The target was a bacterial TPM domain-containing protein.

Target sequence: MDPVRILRHLITGQSAIKRAFPPATLTVIEQAIAHSETLHGGEIVFAVEASLDLPLLLQNQIIRERAIDVFSLLRVWDTEHNNGVLIYLLMADHDVEIVADRGIHTKVDQTIWETACDTMKTTFRHGQFEQGVLAGIDLSTRVLQQFFPASTGKRKSELPDRPVVL

Starting nanobody, numbered sequentially along its chain: EVQLQESGGGLVQAGGSLRLSCAASGSISRYLSVGWYRQAPGKQREVVAVIFNTGITVYVDSVKGRFTISRDNAKNTVYLQMNSLKPEDTAVYYCNVLSISPDYSEEWGKGTLVTVSS

The two are predicted to dock like this:
Amino acid sequence: MDPVRILRHLITGQSAIKRAFPPATLTVIEQAIAHSETLHGGEIVFAVEASLDLPLLLQNQIIRERAIDVFSLLRVWDTEHNNGVLIYLLMADHDVEIVADRGIHTKVDQTIWETACDTMKTTFRHGQFEQGVLAGIDLSTRVLQQFFPASTGKRKSELPDRPVVL
Amino acid sequence: EVQLQESGGGLVQAGGSLRLSCAASGSISRYLSVGWYRQAPGKQREVVAVIFNTGITVYVDSVKGRFTISRDNAKNTVYLQMNSLKPEDTAVYYCNVLSISPDYSEEWGKGTLVTVSS
């Protein structure tokens, strides 16, 4: 149990999200996800959460475990080809996880996702939250194009493009 | 629209090195990222390395530690230094630029062949 981490989560609230992701930034991210999905058959969801609840902190929940819970909560699995990707940001830790569904996970080396997360964290530490999220979407786009190329016809979005603020 | 031209491919022995160049006809700084891809015979084109406009780099595991992507914005050129080459690195290598904000833009080069003999 890390008392510094617990305190940080207790004092990190929605104002941290509002400063990092003002409405204009959320709109840019939504548009970037929509543009990305014209290039591939996959689905990208971005979610940001300020901090973990106290019970999770007392259980020493790590970001990966929370990201998997959020993946389930937001039904990112609910796609025809199991090709959803969650980008999850935990503000209190300045930490990010990328969770890819079965249709992607079995095909893609997980170290690319780990490197993408490190890239985003470095960008977040410089206060560049919009740029960091756009980098995550960019890399997800490049990976999804490989395995789920866009069809020549219109495709129906299976998951919402709008960022989720938890 | 930017046009991309790869160069530096060729035949090399296993364990050898090559440096690929991707020259752009205009500024690449407006793109979020530049990527190197490869396509081996009978396989899908796969991403190999990406460099972001921040300078941060991403590599697939199979090339990490052996390949280095870099950029020279003054020359509008991106490089891929490939060391300790293996026969499985044999492929046509493509560069591309991508922007997803404010507008979507993607441009591909024509590719350069790299052959690694055992």
């Amino acid at each position: 149990m890390d008392p510094v981490r617990i305190l940080r989560h207790l004092i990190t609230g929605q104002s941290a999200i509002k400063r990092a992701f003002p409405p204009a930034t959320l709109t840019v991210i939504e548009q970037a996800i929509a543009h990305s999905e014209t290039l591939h058959g996959g689905e990208i969801v971005f979610a940001v959460e300020a901090s973990l609840d106290l019970p999770l902190l007392l259980q020493n929940q790590i970001i990966r475990e929370r990201a998997i819970d959020v993946f389930s909560l937001l039904r990112v699995w609910d796609t025809e080809h199991n090709n959803g990707v969650l980008i999850y940001l935990l503000m209190a830790d300045h930490d990010v996880e990328i969770v890819a569904d079965r249709g992607i996970h079995t095909k893609v080396d997980q170290t690319i996702w780990e490197t993408a997360c490190d890239t985003m964290k470095t960008t977040f530490r410089h206060g560049q939250f919009e740029q960091g999220v756009l980098a995550g979407i960019d890399l997800s786009t490049r990976v999804l194009q490989q395995f789920f190329p866009a069809s020549t016809g219109k495709r129906k979005s299976e998951l919402p493009d709008r960022p989720v603020v938890l | 629209e930017v046009q991309l031209q790869e160069s530096g491919g060729g035949l090399v022995q296993a364990g050898g090195s090559l440096r690929l160049s991707c020259a752009a006809s205009g500024s690449i700084s407006r793109y979020l990222s530049v990527g190197w891809y490869r396509q081996a015979p009978g396989k899908q084109r796969e991403v190999v390395a990406v460099i972001f406009n921040t300078g941060i780099t991403v590599y697939v595991d199979s090339v990490k530690g052996r390949f280095t992507i870099s950029r020279d914005n003054a020359k509008n050129t991106v490089y891929l230094q490939m060391n300790s080459l293996k026969p499985e690195d044999t492929a046509v290598y493509y560069c591309n630029v991508l922007s997803i904000s404010p507008d979507y833009s993607e441009e591909w080069g024509k590719g350069t062949l790299v052959t690694v003999s055992s």

All structures here were predicted, and the binding outcomes were computed from their interfaces rather than measured.

The first step combined N53S and L98I. The binder's Asn53, in CDR2, had only grazed target Gln131, while Leu98, in CDR3, had rested against target Arg142. Predicted affinity decreased sharply, and the starting design remained the running best. The variant could not be placed reliably on the target, so there were no contacts to show whether the shorter serine or the β-branched isoleucine was responsible.

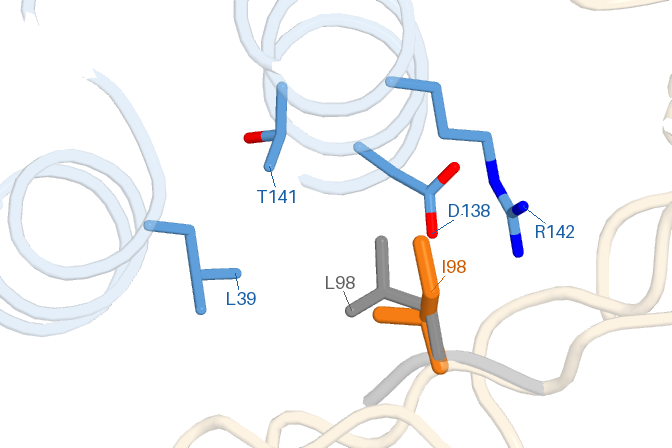
L98I is overlaid on the earlier pose, with the old side chain gray, the new one orange, and target Leu39, Asp138, Thr141 and Arg142 blue. Here and below, any dashes link polar atoms that lie close in one sampled model; only those that persist from model to model count as bonds in the text.

The next step paired N53Q with V97W. Binder Asn53 and Val97 had made marginal contact with target Gln131 and Arg142, respectively. The result was a large predicted loss, and neither mutation was kept. No dependable complex emerged. Both side chains had grown, and the bulky tryptophan may have been especially hard to accommodate.

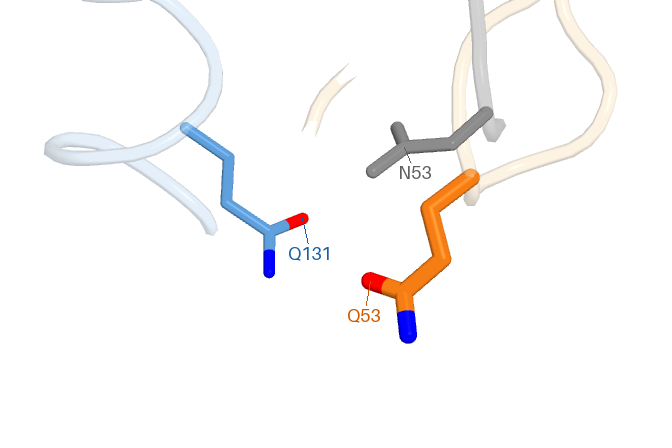
N53Q is shown beside target Gln131.

V58P and V97A followed. Binder Val58 had packed against target Thr115 and Leu139, with Val97 at the edge of target Arg142. Predicted binding was much weaker, so both were dropped. The binding geometry became uncertain, possibly because proline, which lacks a backbone NH, disturbed the strand at the end of CDR2.

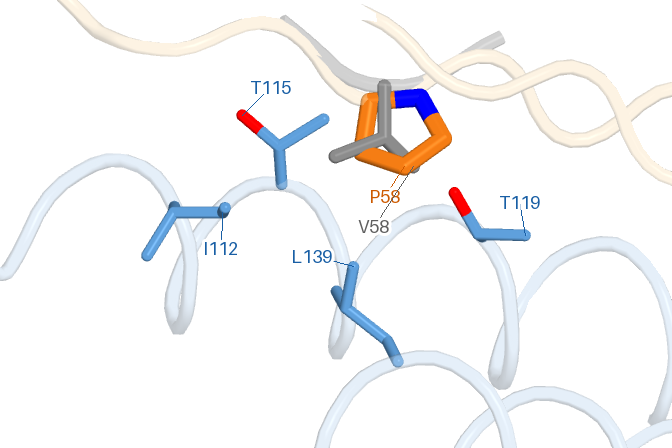
V58P is overlaid on the earlier pose near target Ile112, Thr115, Thr119 and Leu139.

The fourth step introduced T54N and S101D. Binder Thr54 had had no consistent partner, and Ser101 had lain against target Leu134. Predicted affinity increased, and this design became the running best. Asn54 now reached target Gln131, while Asp101 only brushed target His35. Elsewhere in CDR3, Ser99 and Pro102 took over the His35 contacts from Ile100 and Tyr104, and Leu98 gained target Thr141. Either asparagine's longer reach or the adjusted loop could have helped.

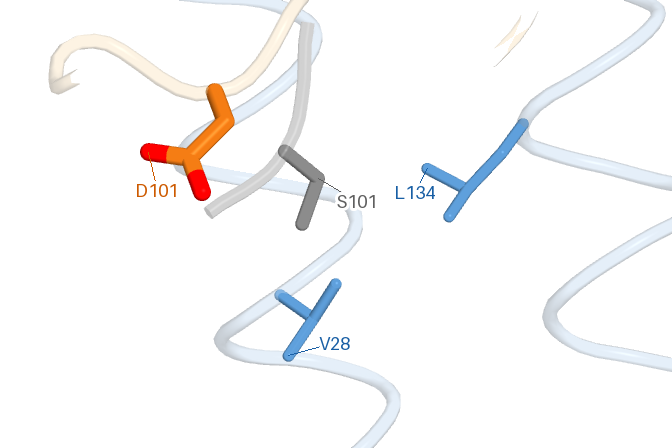
S101D is shown with target Val28 and Leu134.

N96D was then tried alone, replacing a CDR3 asparagine that had hydrogen-bonded to target Arg142. It brought a large predicted loss and was discarded. A salt bridge might have been expected, yet no reliable binding arrangement was found. Asparagine can both donate and accept hydrogen bonds, and this site may have needed that neutral amide more than a charge that is costly to bury.

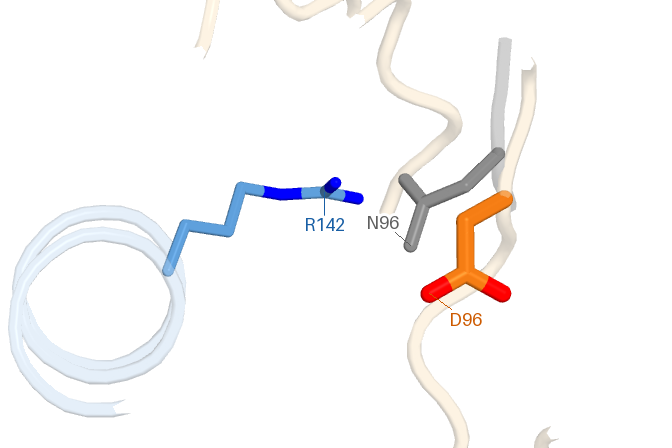
N96D is shown beside target Arg142.

Next came I56L and L98R. Binder Ile56 had touched target Thr119, and Leu98 had sat against target Asp138, Thr141 and Arg142. Predicted affinity decreased steeply, leaving the running best unchanged. The variant's position on the target was unresolved. A long, positive side chain beside Arg142 could have caused both crowding and repulsion, although I56L may also have contributed.

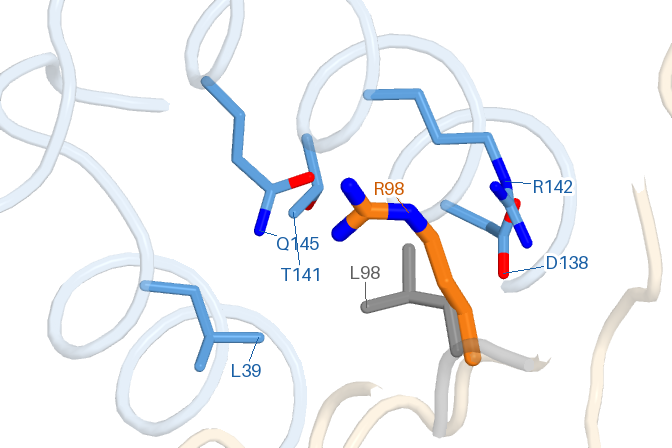
L98R is overlaid on the earlier pose among target Leu39, Asp138, Thr141, Arg142 and Gln145.

The seventh step combined Y59E, L98I and S99R. Binder Tyr59 had made no lasting contact, Leu98 had met target Asp138, Thr141 and Arg142, and Ser99 had formed a backbone hydrogen bond with target His35. Predicted binding was weaker, and the set was rejected. Ile98 retained only Arg142, and neither Glu59 nor Arg99 found a steady partner. The hydrogen bond from binder Glu106 to target Gln145 also disappeared, and new packing elsewhere apparently failed to compensate.

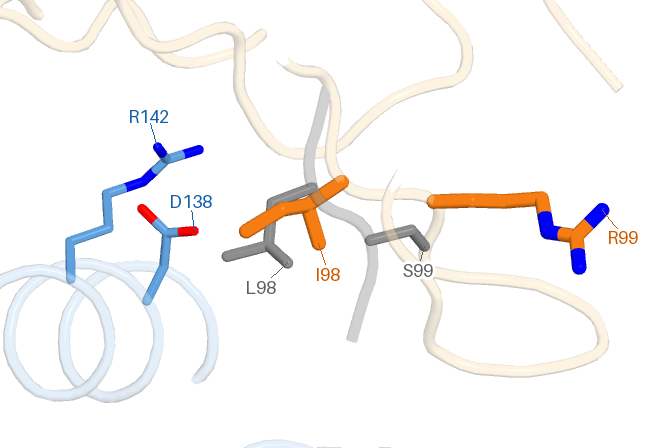
L98I and S99R are shown near target Asp138 and Arg142, with the old binder overlaid on the new pose.

L98G, made alone, removed the side chain that had lain against target Asp138, Thr141 and Arg142. A large predicted gain followed, and Gly98 joined the running best. The glycine scarcely reached target His35, but binder Ile100 gained packing against target Ser36 and Asp138 while leaving Ala32. Binder Asp61 also formed a hydrogen bond to target Thr111. Less bulk, or more backbone freedom, probably let CDR3 settle more closely against the target's helices.

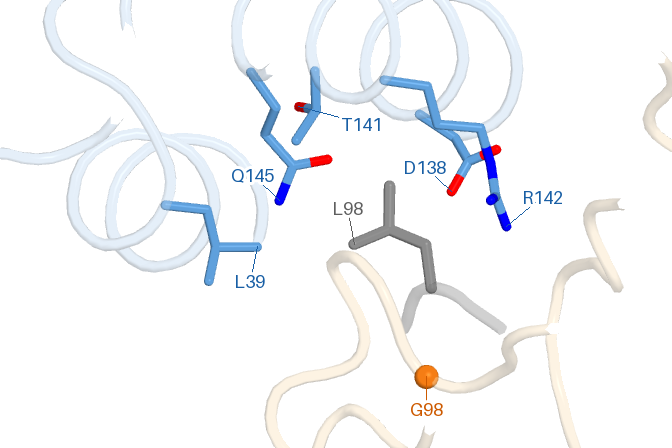
L98G is shown with target Leu39, Asp138, Thr141, Arg142 and Gln145.

L32K and I100N were tested together. Binder Leu32, in CDR1, had contacted target Leu134 and Asp138, and Ile100 had shared those partners while also reaching Ser36, Ile137 and Thr141. Predicted binding was far weaker, so the pair was abandoned. No convincing complex was obtained. Charged and polar replacements were probably poor matches for the hydrophobic surface of Leu134 and Ile137.

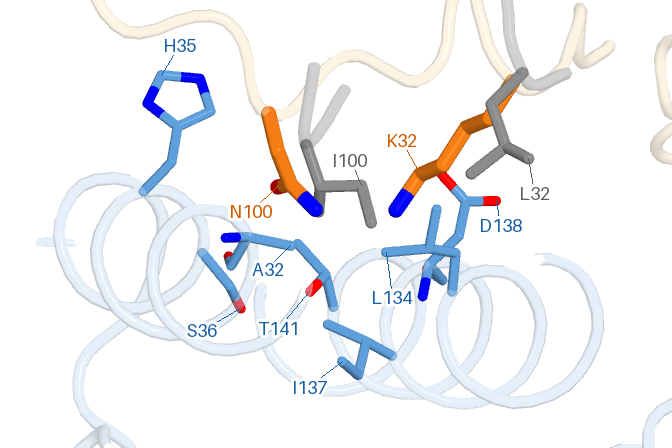
I100N and L32K are overlaid on the earlier pose near target residues including Ser36, Leu134, Ile137 and Asp138.

The tenth step made S33D, F52Y and I56S. Binder Ser33 had hydrogen-bonded to target Asp138 and Arg142, Phe52 had covered target Ala135, Asp138 and Leu139, and Ile56 had touched target Thr123. Predicted affinity decreased greatly, and the running best stood. The nanobody docked differently, with Asp33 forming a salt bridge to Arg142, Tyr52 meeting target Ile112, and both hydrogen-bonding to target Gln146. Repulsion between Asp33 and Asp138, or a more polar CDR2, may have disfavored the original arrangement.

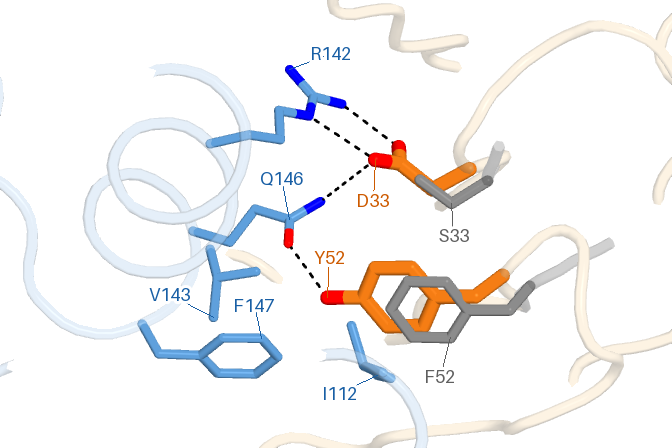
F52Y and S33D are shown near target Ile112, Arg142 and Gln146, with the old binder overlaid on the new pose.

F52L, N53S and N54S then altered adjacent CDR2 residues. Phe52 had lain across target Ala135, Asp138 and Leu139, Asn53 had hydrogen-bonded to target Gln131, and Asn54 had skimmed target Thr123, Gln128 and Gln131. The outcome was a predicted loss, and none was retained. In a changed orientation, Leu52 met target Leu134 and Asp138, and both serines made backbone hydrogen bonds with Asp138. These new contacts seemingly did not make up for the original fit.

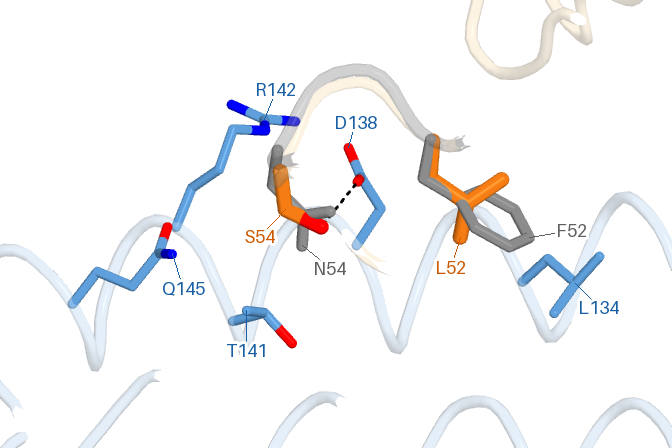
N54S and F52L are shown near target Leu134, Asp138, Thr141 and Gln145, with the old binder overlaid on the new pose.

F52L was next made by itself, changing only the binder's ring over target Ala135, Asp138 and Leu139. Predicted binding was much weaker than for the running best, which kept Phe52. The variant had no well-defined placement. Since leucine is also hydrophobic, the ring's broad, flat shape probably mattered.

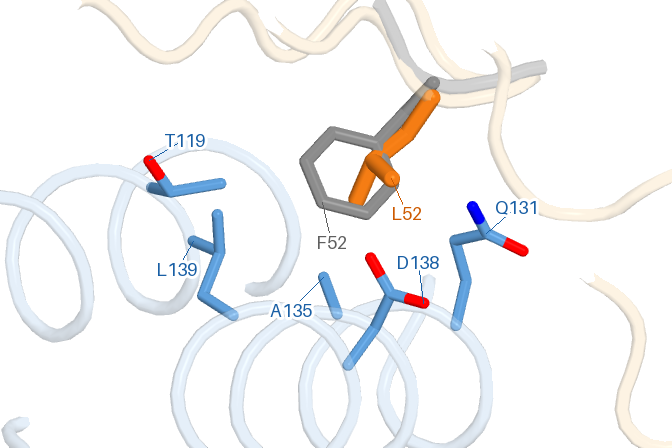
F52L is overlaid on the earlier pose among target Thr119, Gln131, Ala135, Asp138 and Leu139.

The thirteenth step brought G35T, I56V and N96Y. Binder Gly35 had lightly touched target Arg142, Asn96 had hydrogen-bonded to it, and Ile56 had leaned on target Thr123. There was a large predicted loss, and all were discarded. The complex could not be modelled with confidence. Larger residues at positions 35 and 96 may have filled the space that Arg142 needed.

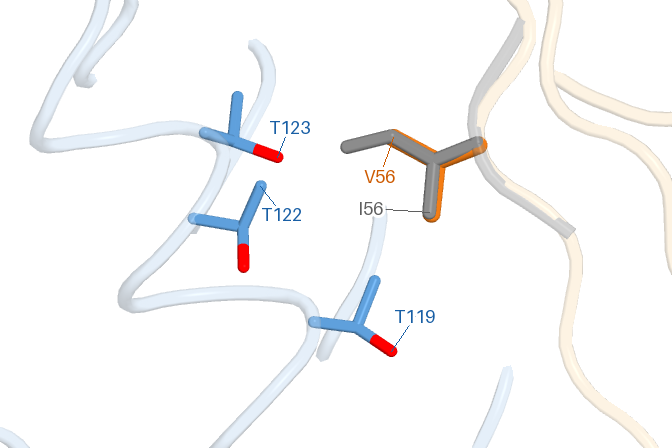
I56V is overlaid on the earlier pose beside target Thr119, Thr122 and Thr123.

D101S then restored the starting serine in place of an aspartate that had only brushed target His35. Predicted affinity decreased sharply, so the running best kept Asp101. Serine made the same faint contact. Further away, binder Asp61 lost its hydrogen bond to target Thr111, and binder Val50 regained target Arg142. These modest changes did not explain so large an effect.

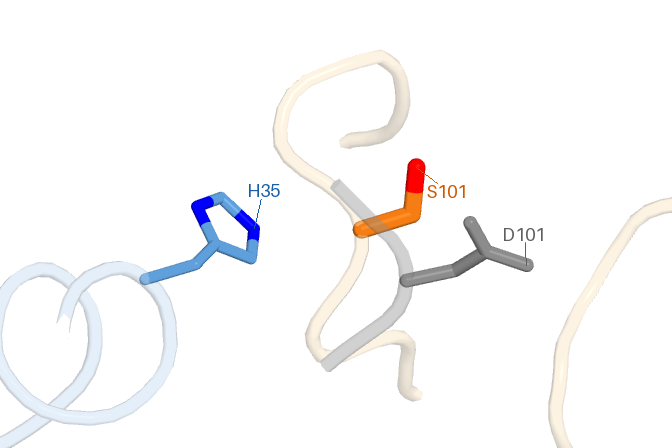
D101S is shown beside target His35.

S99A and I100L came next. Binder Ser99 had made a backbone hydrogen bond with target His35, and Ile100 had nestled among target Ser36, Leu134, Ile137, Asp138 and Thr141. The predicted loss was large, and the pair was dropped. Ala99 preserved the backbone bond, but Leu100 gave up Ser36, Leu134 and Thr141 while picking up target Ala32. Binder Asn96 also lost its bond to target Arg142. Isoleucine's branching may have suited this surface better than leucine's.

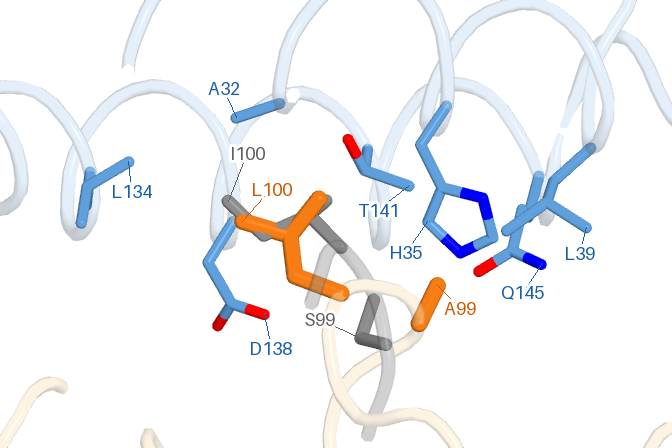
I100L and S99A are shown with target residues including Ala32, His35, Leu134, Asp138 and Thr141.

The sixteenth step joined V34P to V50F. Binder Val34 had been just within reach of target Arg142, and Val50 had pressed against target Leu139. Predicted binding became far weaker, and both valines stayed. No trustworthy docking resulted. Proline could have distorted the strand beside binder Ser33, or phenylalanine could have overfilled the space at Leu139.

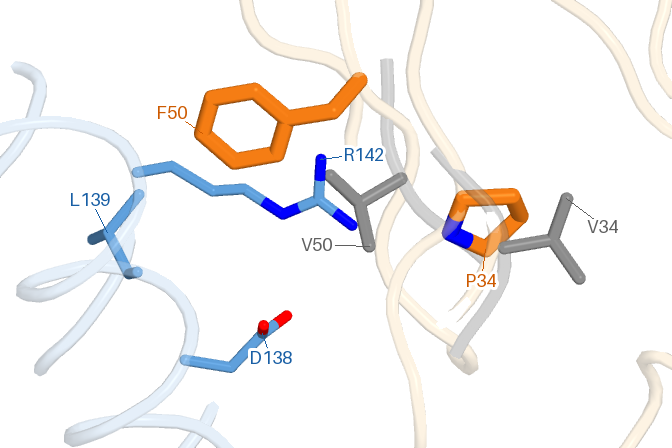
V50F and V34P are shown with target Asp138, Leu139 and Arg142.

Y59I, D101S and D103P were then combined. Binder Tyr59 and Asp103 had lacked stable target contacts, and Asp101 had grazed target His35. Predicted affinity increased, making this the running best. None of the new residues steadily touched the target, but binder Ile100 gained target Ala32 and binder Tyr104 gained His35, while the hydrogen bonds from binder Asp61 and Ser99 were lost. Because D101S alone had been harmful, its companions presumably offset it, perhaps through proline restricting the shape of CDR3.

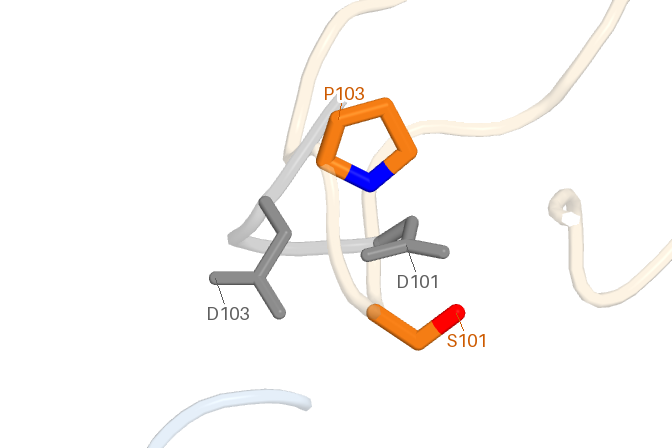
D101S and D103P are shown with no target residue close enough to be drawn.

The eighteenth step paired G98S with Y104F. Binder Gly98 had made glancing contact with target Arg142, while Tyr104 had hydrogen-bonded to target Gln31 and rested on target His35. Predicted affinity decreased greatly, and neither mutation was adopted. Ser98 only skimmed target Asp138 and Arg142, and Phe104 touched Gln31 and His35 without the hydrogen bond. Binder Gln44 and Glu106 also lost their bonds to target Gln146 and Gln145. The missing hydroxyl, the return of a side chain at position 98, or both could have been responsible.

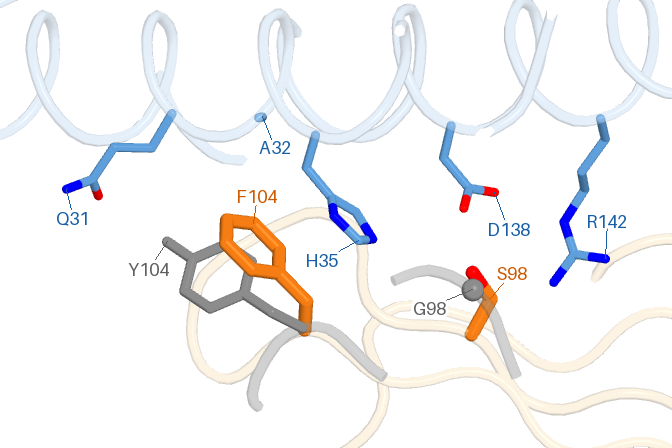
Y104F and G98S are shown with target Gln31, Ala32, His35, Asp138 and Arg142.

The best design overall came from the seventeenth step, and its predicted binding was much stronger than that of the start. It carried T54N, Y59I, L98G and D103P, with position 101 back at serine, and its interface was predicted with confidence.

Final sequence: EVQLQESGGGLVQAGGSLRLSCAASGSISRYLSVGWYRQAPGKQREVVAVIFNNGITVIVDSVKGRFTISRDNAKNTVYLQMNSLKPEDTAVYYCNVGSISPPYSEEWGKGTLVTVSS

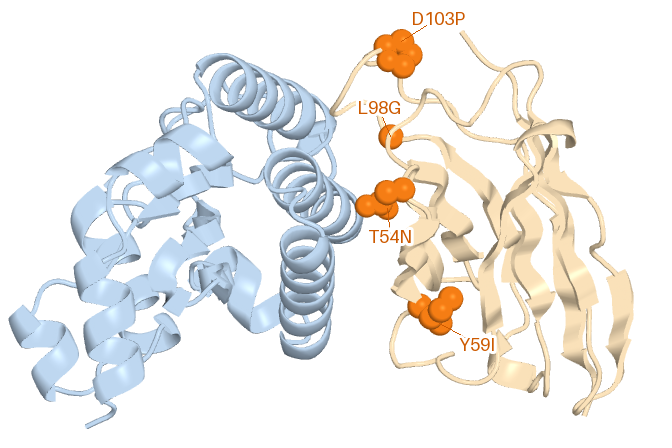
The whole final complex is shown with the target pale blue, the binder pale orange, and side chains that differ from the start as orange spheres.

The predictions favored a binder that combined closely fitted hydrophobic side chains with neutral hydrogen-bonding groups along the target helix from Gln131 to Gln146. Binder Leu32 covered target Leu134, the aromatic Phe52 lay over target Ala135 and Leu139, and Val50 and Val58 also met Leu139. The β-branched Ile100 bridged this helix and target Ala32 and Ser36. Target Arg142 was held by binder Ser33, Tyr37 and Asn96. Around that core, binder Asn53, Asn54, Tyr104 and Glu106 hydrogen-bonded to target Gln131, Gln128, Gln31 and Gln145, respectively.

Single mutations gave the clearest support for glycine at binder position 98, phenylalanine at 52 and asparagine at 96, whereas the preference at 101 depended on the accompanying mutations. With less certainty, the combined mutations argued against charged or polar residues at 32 and 100, leucine at 100, an acid at 33, proline at 34 or 58, and extra bulk at 35, 50 or 97. Overall, the predictions favored leaving room around target Arg142, giving it neutral polar partners, and preserving the packing of binder Phe52 and Ile100.